Student: The site on this WXG100 family type VII secretion target from Streptomyces is a helical surface crowded with aspartates and glutamates, with nonpolar residues scattered among them. How does an antibody cover so many charged groups when they are comfortable in water?

The target sequence: MESELPDHMEELVDLQWAYDAAHDIVKRLQEELAGVEQWTDEQQVAWRDAWEDWREVGEPLEDMLEHYAETLGLDVDELRAQVEREAGHDPQPAGT

The starting antibody Fv: VH: EVQLQQSGAELVKAGASVKLSCPASGLSITFQFIHWVKQRPEQGLEWIGRIYAYRGITKFDPKFQGKATITADTSSNTAYLQLSSLTSEDTAVYYCARIRRRALAYWGQGTTLTVSS VL: DIQMTQSSSSFSVSLGDRVTITCKATEDLYQSLAWYQQKPGSAPRLLISGASSLQTGVPSRFSGSGSGKDYTLSITSLQTEDVATYYCQQYYSRIRTFGGGTKLEIK

This is the structural model for those sequences.
Amino acid sequence: MESELPDHMEELVDLQWAYDAAHDIVKRLQEELAGVEQWTDEQQVAWRDAWEDWREVGEPLEDMLEHYAETLGLDVDELRAQVEREAGHDPQPAGT
Amino acid sequence: EVQLQQSGAELVKAGASVKLSCPASGLSITFQFIHWVKQRPEQGLEWIGRIYAYRGITKFDPKFQGKATITADTSSNTAYLQLSSLTSEDTAVYYCARIRRRALAYWGQGTTLTVSS
Amino acid sequence: DIQMTQSSSSFSVSLGDRVTITCKATEDLYQSLAWYQQKPGSAPRLLISGASSLQTGVPSRFSGSGSGKDYTLSITSLQTEDVATYYCQQYYSRIRTFGGGTKLEIK
């Protein structure tokens, strides 16, 4: 009953799930704001905050990918693809 | 397993500052968000803020701007909460916590801070 | 900041009851809502994230639902170990905020 995933893959997959969830919020908000001629102040703040939240998850994900690719002698693009595959279709997205 | 090993209690005089520690074991905090939460006696939970340790980037609830400072030392695998100009309003339990999938999934046991006049 | 309101600060309950705890936000949360359980002397425990996703090890008698600004935590067939204080928290905003808490007490 031993985990087959290395510790770095478990950490990366967890962060990938958070990235996917934050991205889904940006996408949903983009659809809600599609066709709105003038955004309210609340809409502008919500849009900016959703993008910043997504970026703030994405920076640690990229930092960790680059770190482990370098220290383990891996191609970063191959590592990213492996992480995305292990994360699948994010079983716990932020939206319903 | 990952643990956040907070000390149990601190007693500090009003007007002073205190620095509460959140040492982690079982994983590096380098690429982690560490959050801090306040709970006054018989009161609810208040989110203070968080840090992304690698870049040192913080975010705070505006209520704690000027009161709280959050730092991290990746070499000792420890996050810190510093509180300045202590008053009786600062008497509380302070938790550090780590997120999983954006929710606060892992909590320290909390440090009870008592501010004496 | 998004404010979170739990309209009831306490409920008197009996074992076996179905209990519903509500949480209302000032803005749409898009399911970015968590529920925590806290017993005296202990740290909070995450029960539900994403409004409805049960954490590993949380009994199936707990469930979460809701959308927009209105969210609920339900406990079916209340057990003695469910007597605690329950908090919602939004994490849609970069500034997270908790509800005021709802304490369950045995009649």

Tutor: Burying a charge costs energy, which the interface has to repay. The structures and outcomes here are computed rather than measured, with each substitution judged from the predicted interface. H: and L: mark the antibody's heavy and light chains, and unprefixed residues are the target's. Numbering is sequential along each chain. The starting Fv, our first working design, has no reliable placement on the target.

Student: What does H:leucine 27 to tyrosine do, in CDR-H1?

Tutor: Predicted stability is about the same. The tyrosine finds no lasting partner on the target, and the working design keeps its leucine.

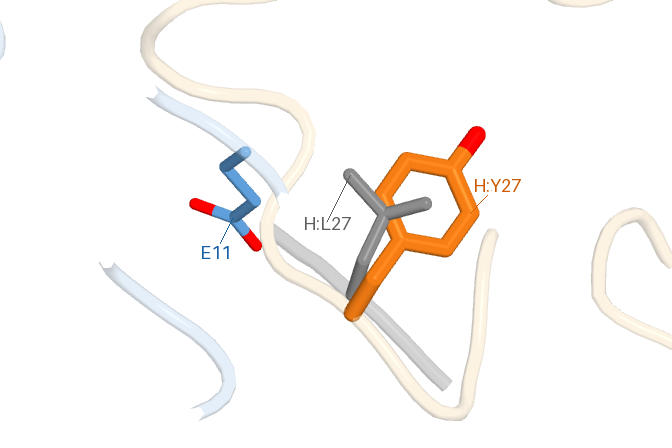
H:leucine 27 to tyrosine near Glu11, with the old side chain in gray, the new one in orange and the target in blue. Throughout, dashed lines are the polar contacts of just the one model drawn; the text goes by what most predictions agree on, which may be fewer bonds.

Student: And H:arginine 55 to tyrosine, in CDR-H2?

Tutor: That is predicted to destabilize the complex, so arginine stays. Losing a positive charge may hurt against an acidic site, but neither version is placed well enough to assign contacts.

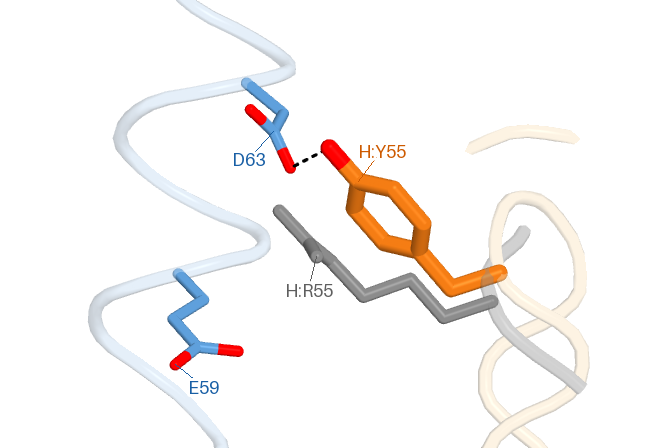
H:arginine 55 to tyrosine, with target Glu59 and Asp63.

Student: What about H:tyrosine 52 to phenylalanine, in the same loop?

Tutor: This variant is also predicted to destabilize the complex and is dropped. Only a hydroxyl is removed, though without a settled pose its role is unclear.

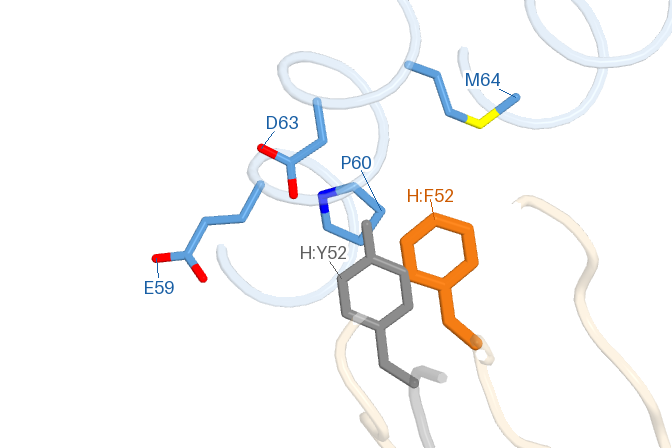
H:tyrosine 52 to phenylalanine, with target Glu59, Pro60, Asp63 and Met64.

Student: Suppose CDR-H1 takes both H:phenylalanine 33 to tyrosine and H:isoleucine 34 to methionine.

Tutor: Together they are predicted to stabilize the complex greatly, and this becomes the working design. The antibody now has a defined pose, in which H:Tyr33 lies against Pro60 and hydrogen-bonds to the backbone of Glu56. H:Met34 makes no consistent target contact. The added hydroxyl is a tempting explanation, but methionine could be shaping the loop from beneath, so the credit belongs to the pair.

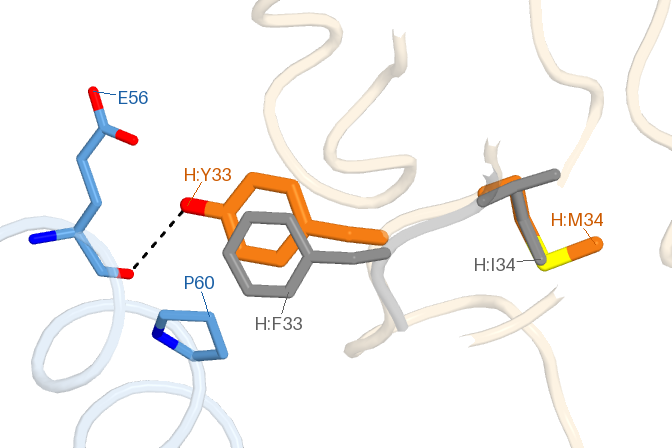
H:phenylalanine 33 to tyrosine and H:isoleucine 34 to methionine, with target Glu56 and Pro60.

Student: How does L:tyrosine 30 to aspartate fare, in CDR-L1?

Tutor: It is predicted to destabilize the complex severely, and is rejected. L:Tyr30 rests on Ile25, Arg28, Leu29 and Glu32, with a hydrogen bond to Glu32 and a backbone hydrogen bond to Arg28. With aspartate the pose becomes uncertain. A short acid probably cannot cover this largely nonpolar patch, and it may repel Glu32.

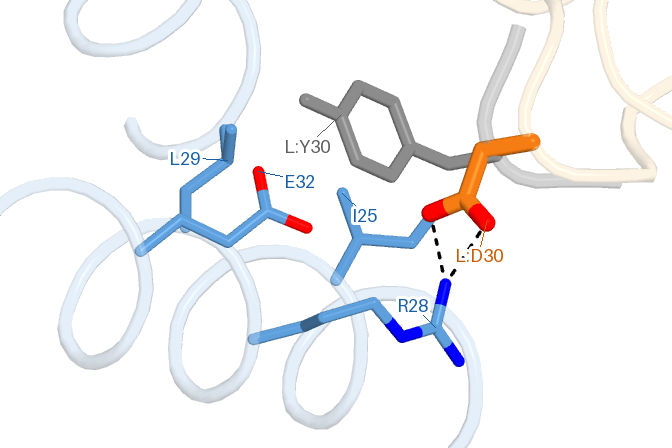
L:tyrosine 30 to aspartate, with target Ile25, Arg28, Leu29 and Glu32.

Student: What of H:phenylalanine 31 to tyrosine in CDR-H1, with L:tyrosine 92 to histidine in CDR-L3?

Tutor: The prediction is a strongly destabilized complex, so neither is kept. Either ring at H:31 sits against Asp63, Met64 and His67. However, L:Tyr92 covers Ile25, Ala46, Asp49 and Ala50 and hydrogen-bonds to the Ala46 backbone, whereas histidine only grazes Ile25. Elsewhere, H:Tyr33 gains packing against Glu56, but H:Tyr52 and H:Arg55 let go of Glu59. The smaller histidine looks the likelier cause, although the substitutions are not separated.

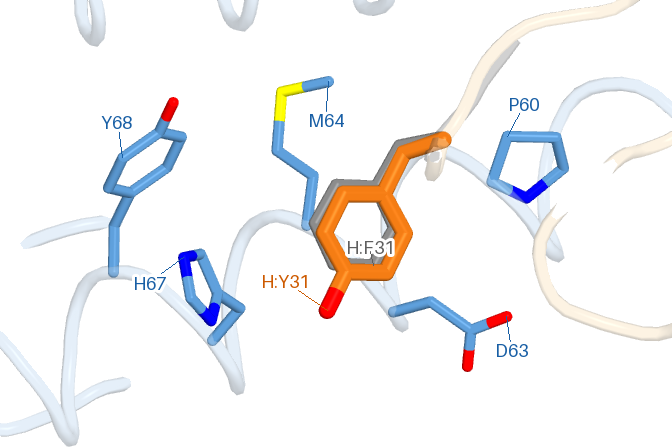
H:phenylalanine 31 to tyrosine, with target residues including Asp63, Met64 and His67.

Student: And H:arginine 102 to asparagine, in CDR-H3?

Tutor: That is predicted to destabilize the complex sharply, and arginine remains. H:Arg102 lies against Ala18 and forms a salt bridge with Asp53. Asparagine merely brushes Ala18, and H:Tyr52 also slips off Glu59. The position seems to need arginine's reach, its charge or both.

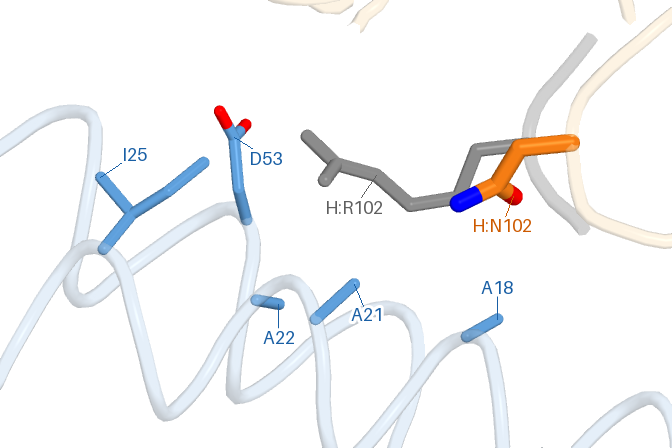
H:arginine 102 to asparagine, with target Ala18, Ala21, Ala22, Ile25 and Asp53.

Student: What happens with H:glutamine 32 to glutamate in CDR-H1, plus H:arginine 55 to aspartate?

Tutor: The pair is predicted to destabilize the complex heavily and is discarded. In the working design, H:Gln32 hydrogen-bonds to Glu11, and H:Arg55 forms salt bridges with Glu59 and Asp63. The variant has no dependable pose. Each substitution would set an acid opposite an acid, so repulsion is plausible at either place.

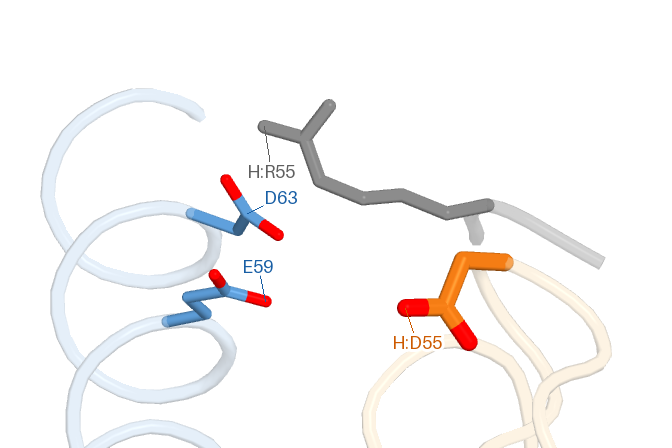
H:arginine 55 to aspartate, with target Glu59 and Asp63.

Student: How about H:isoleucine 99 to valine, in CDR-H3?

Tutor: Valine is predicted to stabilize the complex by a wide margin, and it joins the working design. Neither side chain steadily touches the target, but nearby H:Arg101 now packs against Asp14. Trimming one carbon may let the loop settle differently, though the contacts hardly explain so large an effect.

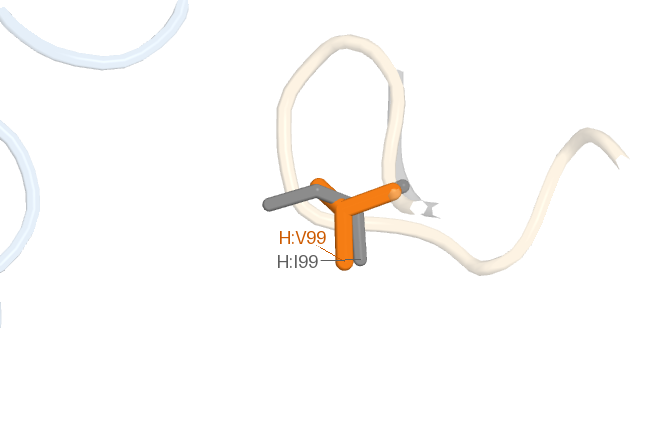
H:isoleucine 99 to valine, with no target residue close enough to draw.

Student: In CDR-L1, what comes of L:tyrosine 30 to isoleucine with L:glutamine 31 to phenylalanine?

Tutor: A large destabilization is predicted, and both are left behind. Isoleucine still meets Ile25, Arg28 and Leu29, but loses tyrosine's packing and hydrogen bond with Glu32. Position L:31 only skims Arg28 either way. Meanwhile L:Asp28 comes near the like-charged Glu32, L:Tyr92 loses its Ala46 hydrogen bond and Asp49 packing, and H:Tyr52 leaves Glu59. Nonpolar contact alone may be insufficient at L:30, though the phenylalanine could share the blame.

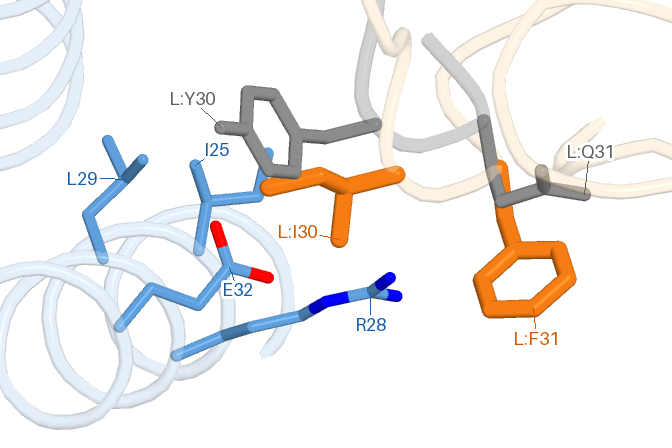
L:tyrosine 30 to isoleucine and L:glutamine 31 to phenylalanine, with target Ile25, Arg28, Leu29 and Glu32.

Student: And L:tyrosine 30 to leucine, on its own?

Tutor: It too is predicted to destabilize the complex greatly, so tyrosine stays. No trustworthy pose remains. Leucine is hydrophobic but lacks the broad ring and the hydroxyl, which suggests that tyrosine's value lies in covering Ile25 and Leu29 while also bonding to Glu32.

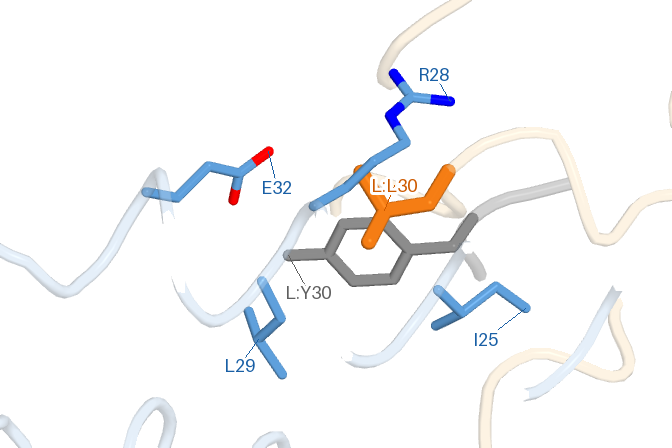
L:tyrosine 30 to leucine, with target Ile25, Arg28, Leu29 and Glu32.

Student: What if L:tyrosine 30 to asparagine comes with L:arginine 94 to glutamine, in CDR-L3?

Tutor: That combination is predicted to destabilize the complex strongly and is not adopted. The pose is again unresolved. Besides the tyrosine's contacts, the variant gives up L:Arg94, which forms salt bridges with Glu52 and Glu56 despite lying near the target's own Arg55. Neutral glutamine cannot pair charges that way, but the change at L:30 might alone account for the result.

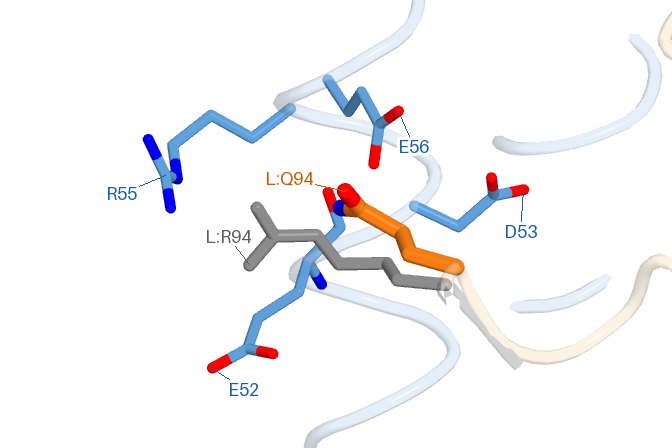
L:arginine 94 to glutamine, laid onto the earlier design's pose, with target Glu52, Asp53, Arg55 and Glu56.

Student: What does H:arginine 50 to histidine do, in CDR-H2?

Tutor: It leaves predicted stability essentially unchanged, and the working design stands. Arginine's salt bridge to Glu56 gives way to a glancing contact. That bridge appears dispensable, perhaps because L:Arg94 also pairs with Glu56.

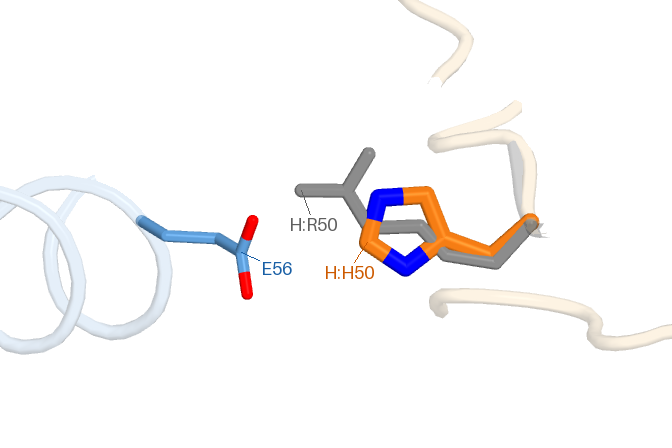
H:arginine 50 to histidine, with target Glu56.

Student: How does H:tyrosine 52 to phenylalanine behave in the present working design?

Tutor: Here it is predicted to destabilize the complex severely, and tyrosine is retained. H:Tyr52 lies across Glu59, Pro60 and Asp63 and hydrogen-bonds to Asp63. Phenylalanine keeps the ring, yet the antibody can no longer be placed with confidence. That points to the hydroxyl, presumably as a donor to the Asp63 carboxylate.

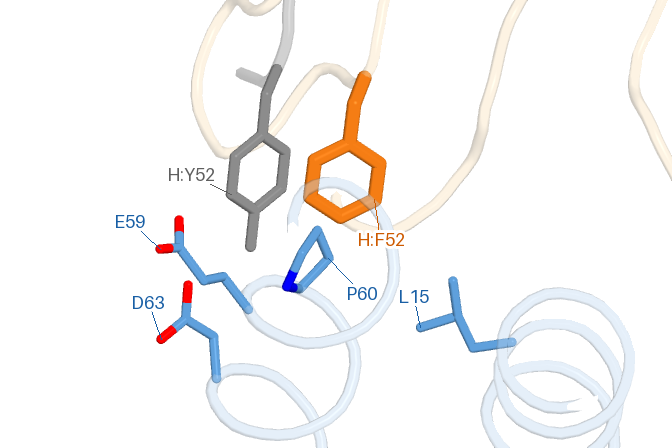
H:tyrosine 52 to phenylalanine, with target Leu15, Glu59, Pro60 and Asp63.

Student: And L:serine 93 to glycine, in CDR-L3?

Tutor: The complex is predicted to be about as stable as before, so serine stays. Both residues only brush Asp49. L:Arg94 loses its packing against Glu52 and its salt bridge to Glu56, while H:Lys59 gains a bridge to Glu56, which may compensate.

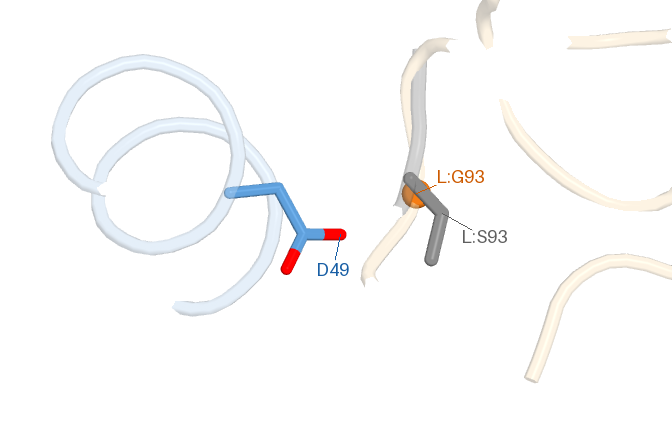
L:serine 93 to glycine, with target Asp49.

Student: What about H:tyrosine 33 to valine together with L:arginine 94 to phenylalanine?

Tutor: They are predicted to destabilize the complex greatly, and neither carries forward. The variant has no clear pose. Valine lacks the ring that lies on Glu56 and Pro60 and the hydroxyl that can reach the Glu56 backbone, while phenylalanine offers Glu52 and Glu56 no opposite charge. Either loss could be responsible.

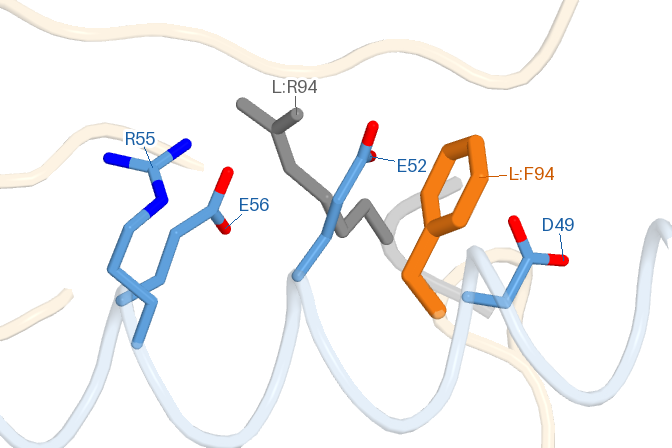
L:arginine 94 to phenylalanine, with target Asp49, Glu52, Arg55 and Glu56.

Student: How does H:isoleucine 57 to threonine turn out, in CDR-H2?

Tutor: Threonine is predicted to stabilize the complex and enters the working design. Isoleucine just grazes Glu59, and threonine has no persistent contact, so the contacts do not explain the gain. A smaller polar residue may simply suit the edge of an acidic patch.

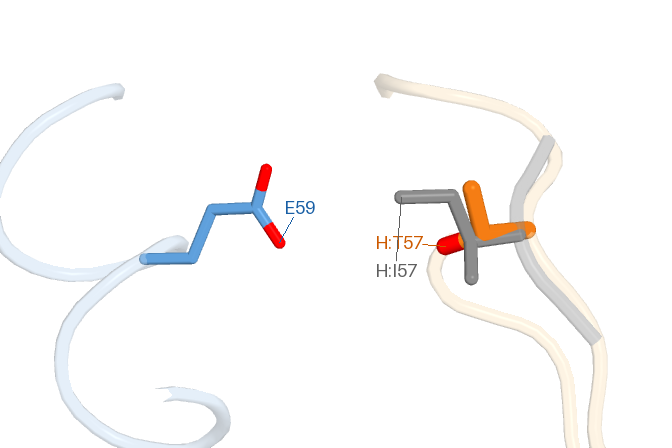
H:isoleucine 57 to threonine, with target Glu59.

Student: And H:phenylalanine 31 to valine, in CDR-H1?

Tutor: That is predicted to destabilize the complex, so phenylalanine stays. Its ring spans Asp63, Met64 and His67, whereas valine meets Glu11 and Met64. H:Tyr54 picks up Met64, and H:Arg101 trades packing against Asp14 for a backbone hydrogen bond. These adjustments apparently fall short of replacing the ring's broad surface.

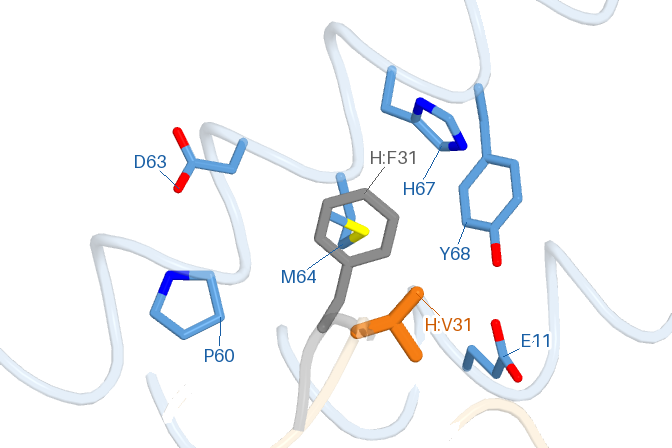
H:phenylalanine 31 to valine, with target residues including Glu11, Asp63, Met64 and His67.

Student: Which design is best overall?

Tutor: The one carrying H:phenylalanine 33 to tyrosine, H:isoleucine 34 to methionine, H:isoleucine 99 to valine and H:isoleucine 57 to threonine, with the light chain unchanged. Its complex is predicted to be far more stable than the starting one, and its interface is confidently modelled.

Its sequence: VH: EVQLQQSGAELVKAGASVKLSCPASGLSITFQYMHWVKQRPEQGLEWIGRIYAYRGTTKFDPKFQGKATITADTSSNTAYLQLSSLTSEDTAVYYCARVRRRALAYWGQGTTLTVSS VL: DIQMTQSSSSFSVSLGDRVTITCKATEDLYQSLAWYQQKPGSAPRLLISGASSLQTGVPSRFSGSGSGKDYTLSITSLQTEDVATYYCQQYYSRIRTFGGGTKLEIK

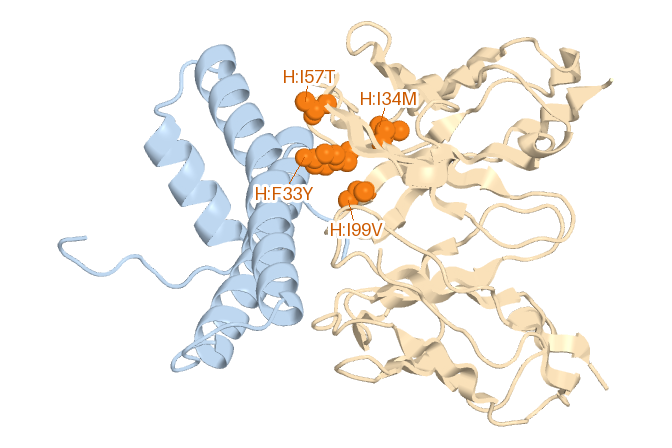
The whole final complex, with the target in pale blue, the binder in pale orange and the side chains that differ from the start as orange spheres.

Student: So what does this target want from a binder?

Tutor: The predictions favor long, positive side chains facing its acids. The clearest case is H:Arg102 with Asp53. H:Arg55 with Glu59 and Asp63, and L:Arg94 with Glu52 and Glu56, fit the pattern, though much of that evidence comes from paired substitutions. H:Arg98 meets Glu11, and H:Arg100 and H:Arg101 meet Asp14, but no variant tests them. Some charge is expendable, since H:50 tolerates histidine.

They also favor tyrosines that combine packing with a hydrogen bond: L:Tyr30 to Glu32, H:Tyr52 to Asp63 and, on paired evidence, H:Tyr33 and L:Tyr92 to the backbones of Glu56 and Ala46. At H:31 they prefer an aromatic ring over Met64 and His67. Positions without steady contact matter too, with the smaller H:Val99 and H:Thr57 each preferred to isoleucine.

What they disfavor is placing acids opposite the target's acids, exchanging the contacting rings for smaller side chains, removing the hydroxyl of H:Tyr52, and putting a short neutral residue in place of H:Arg102.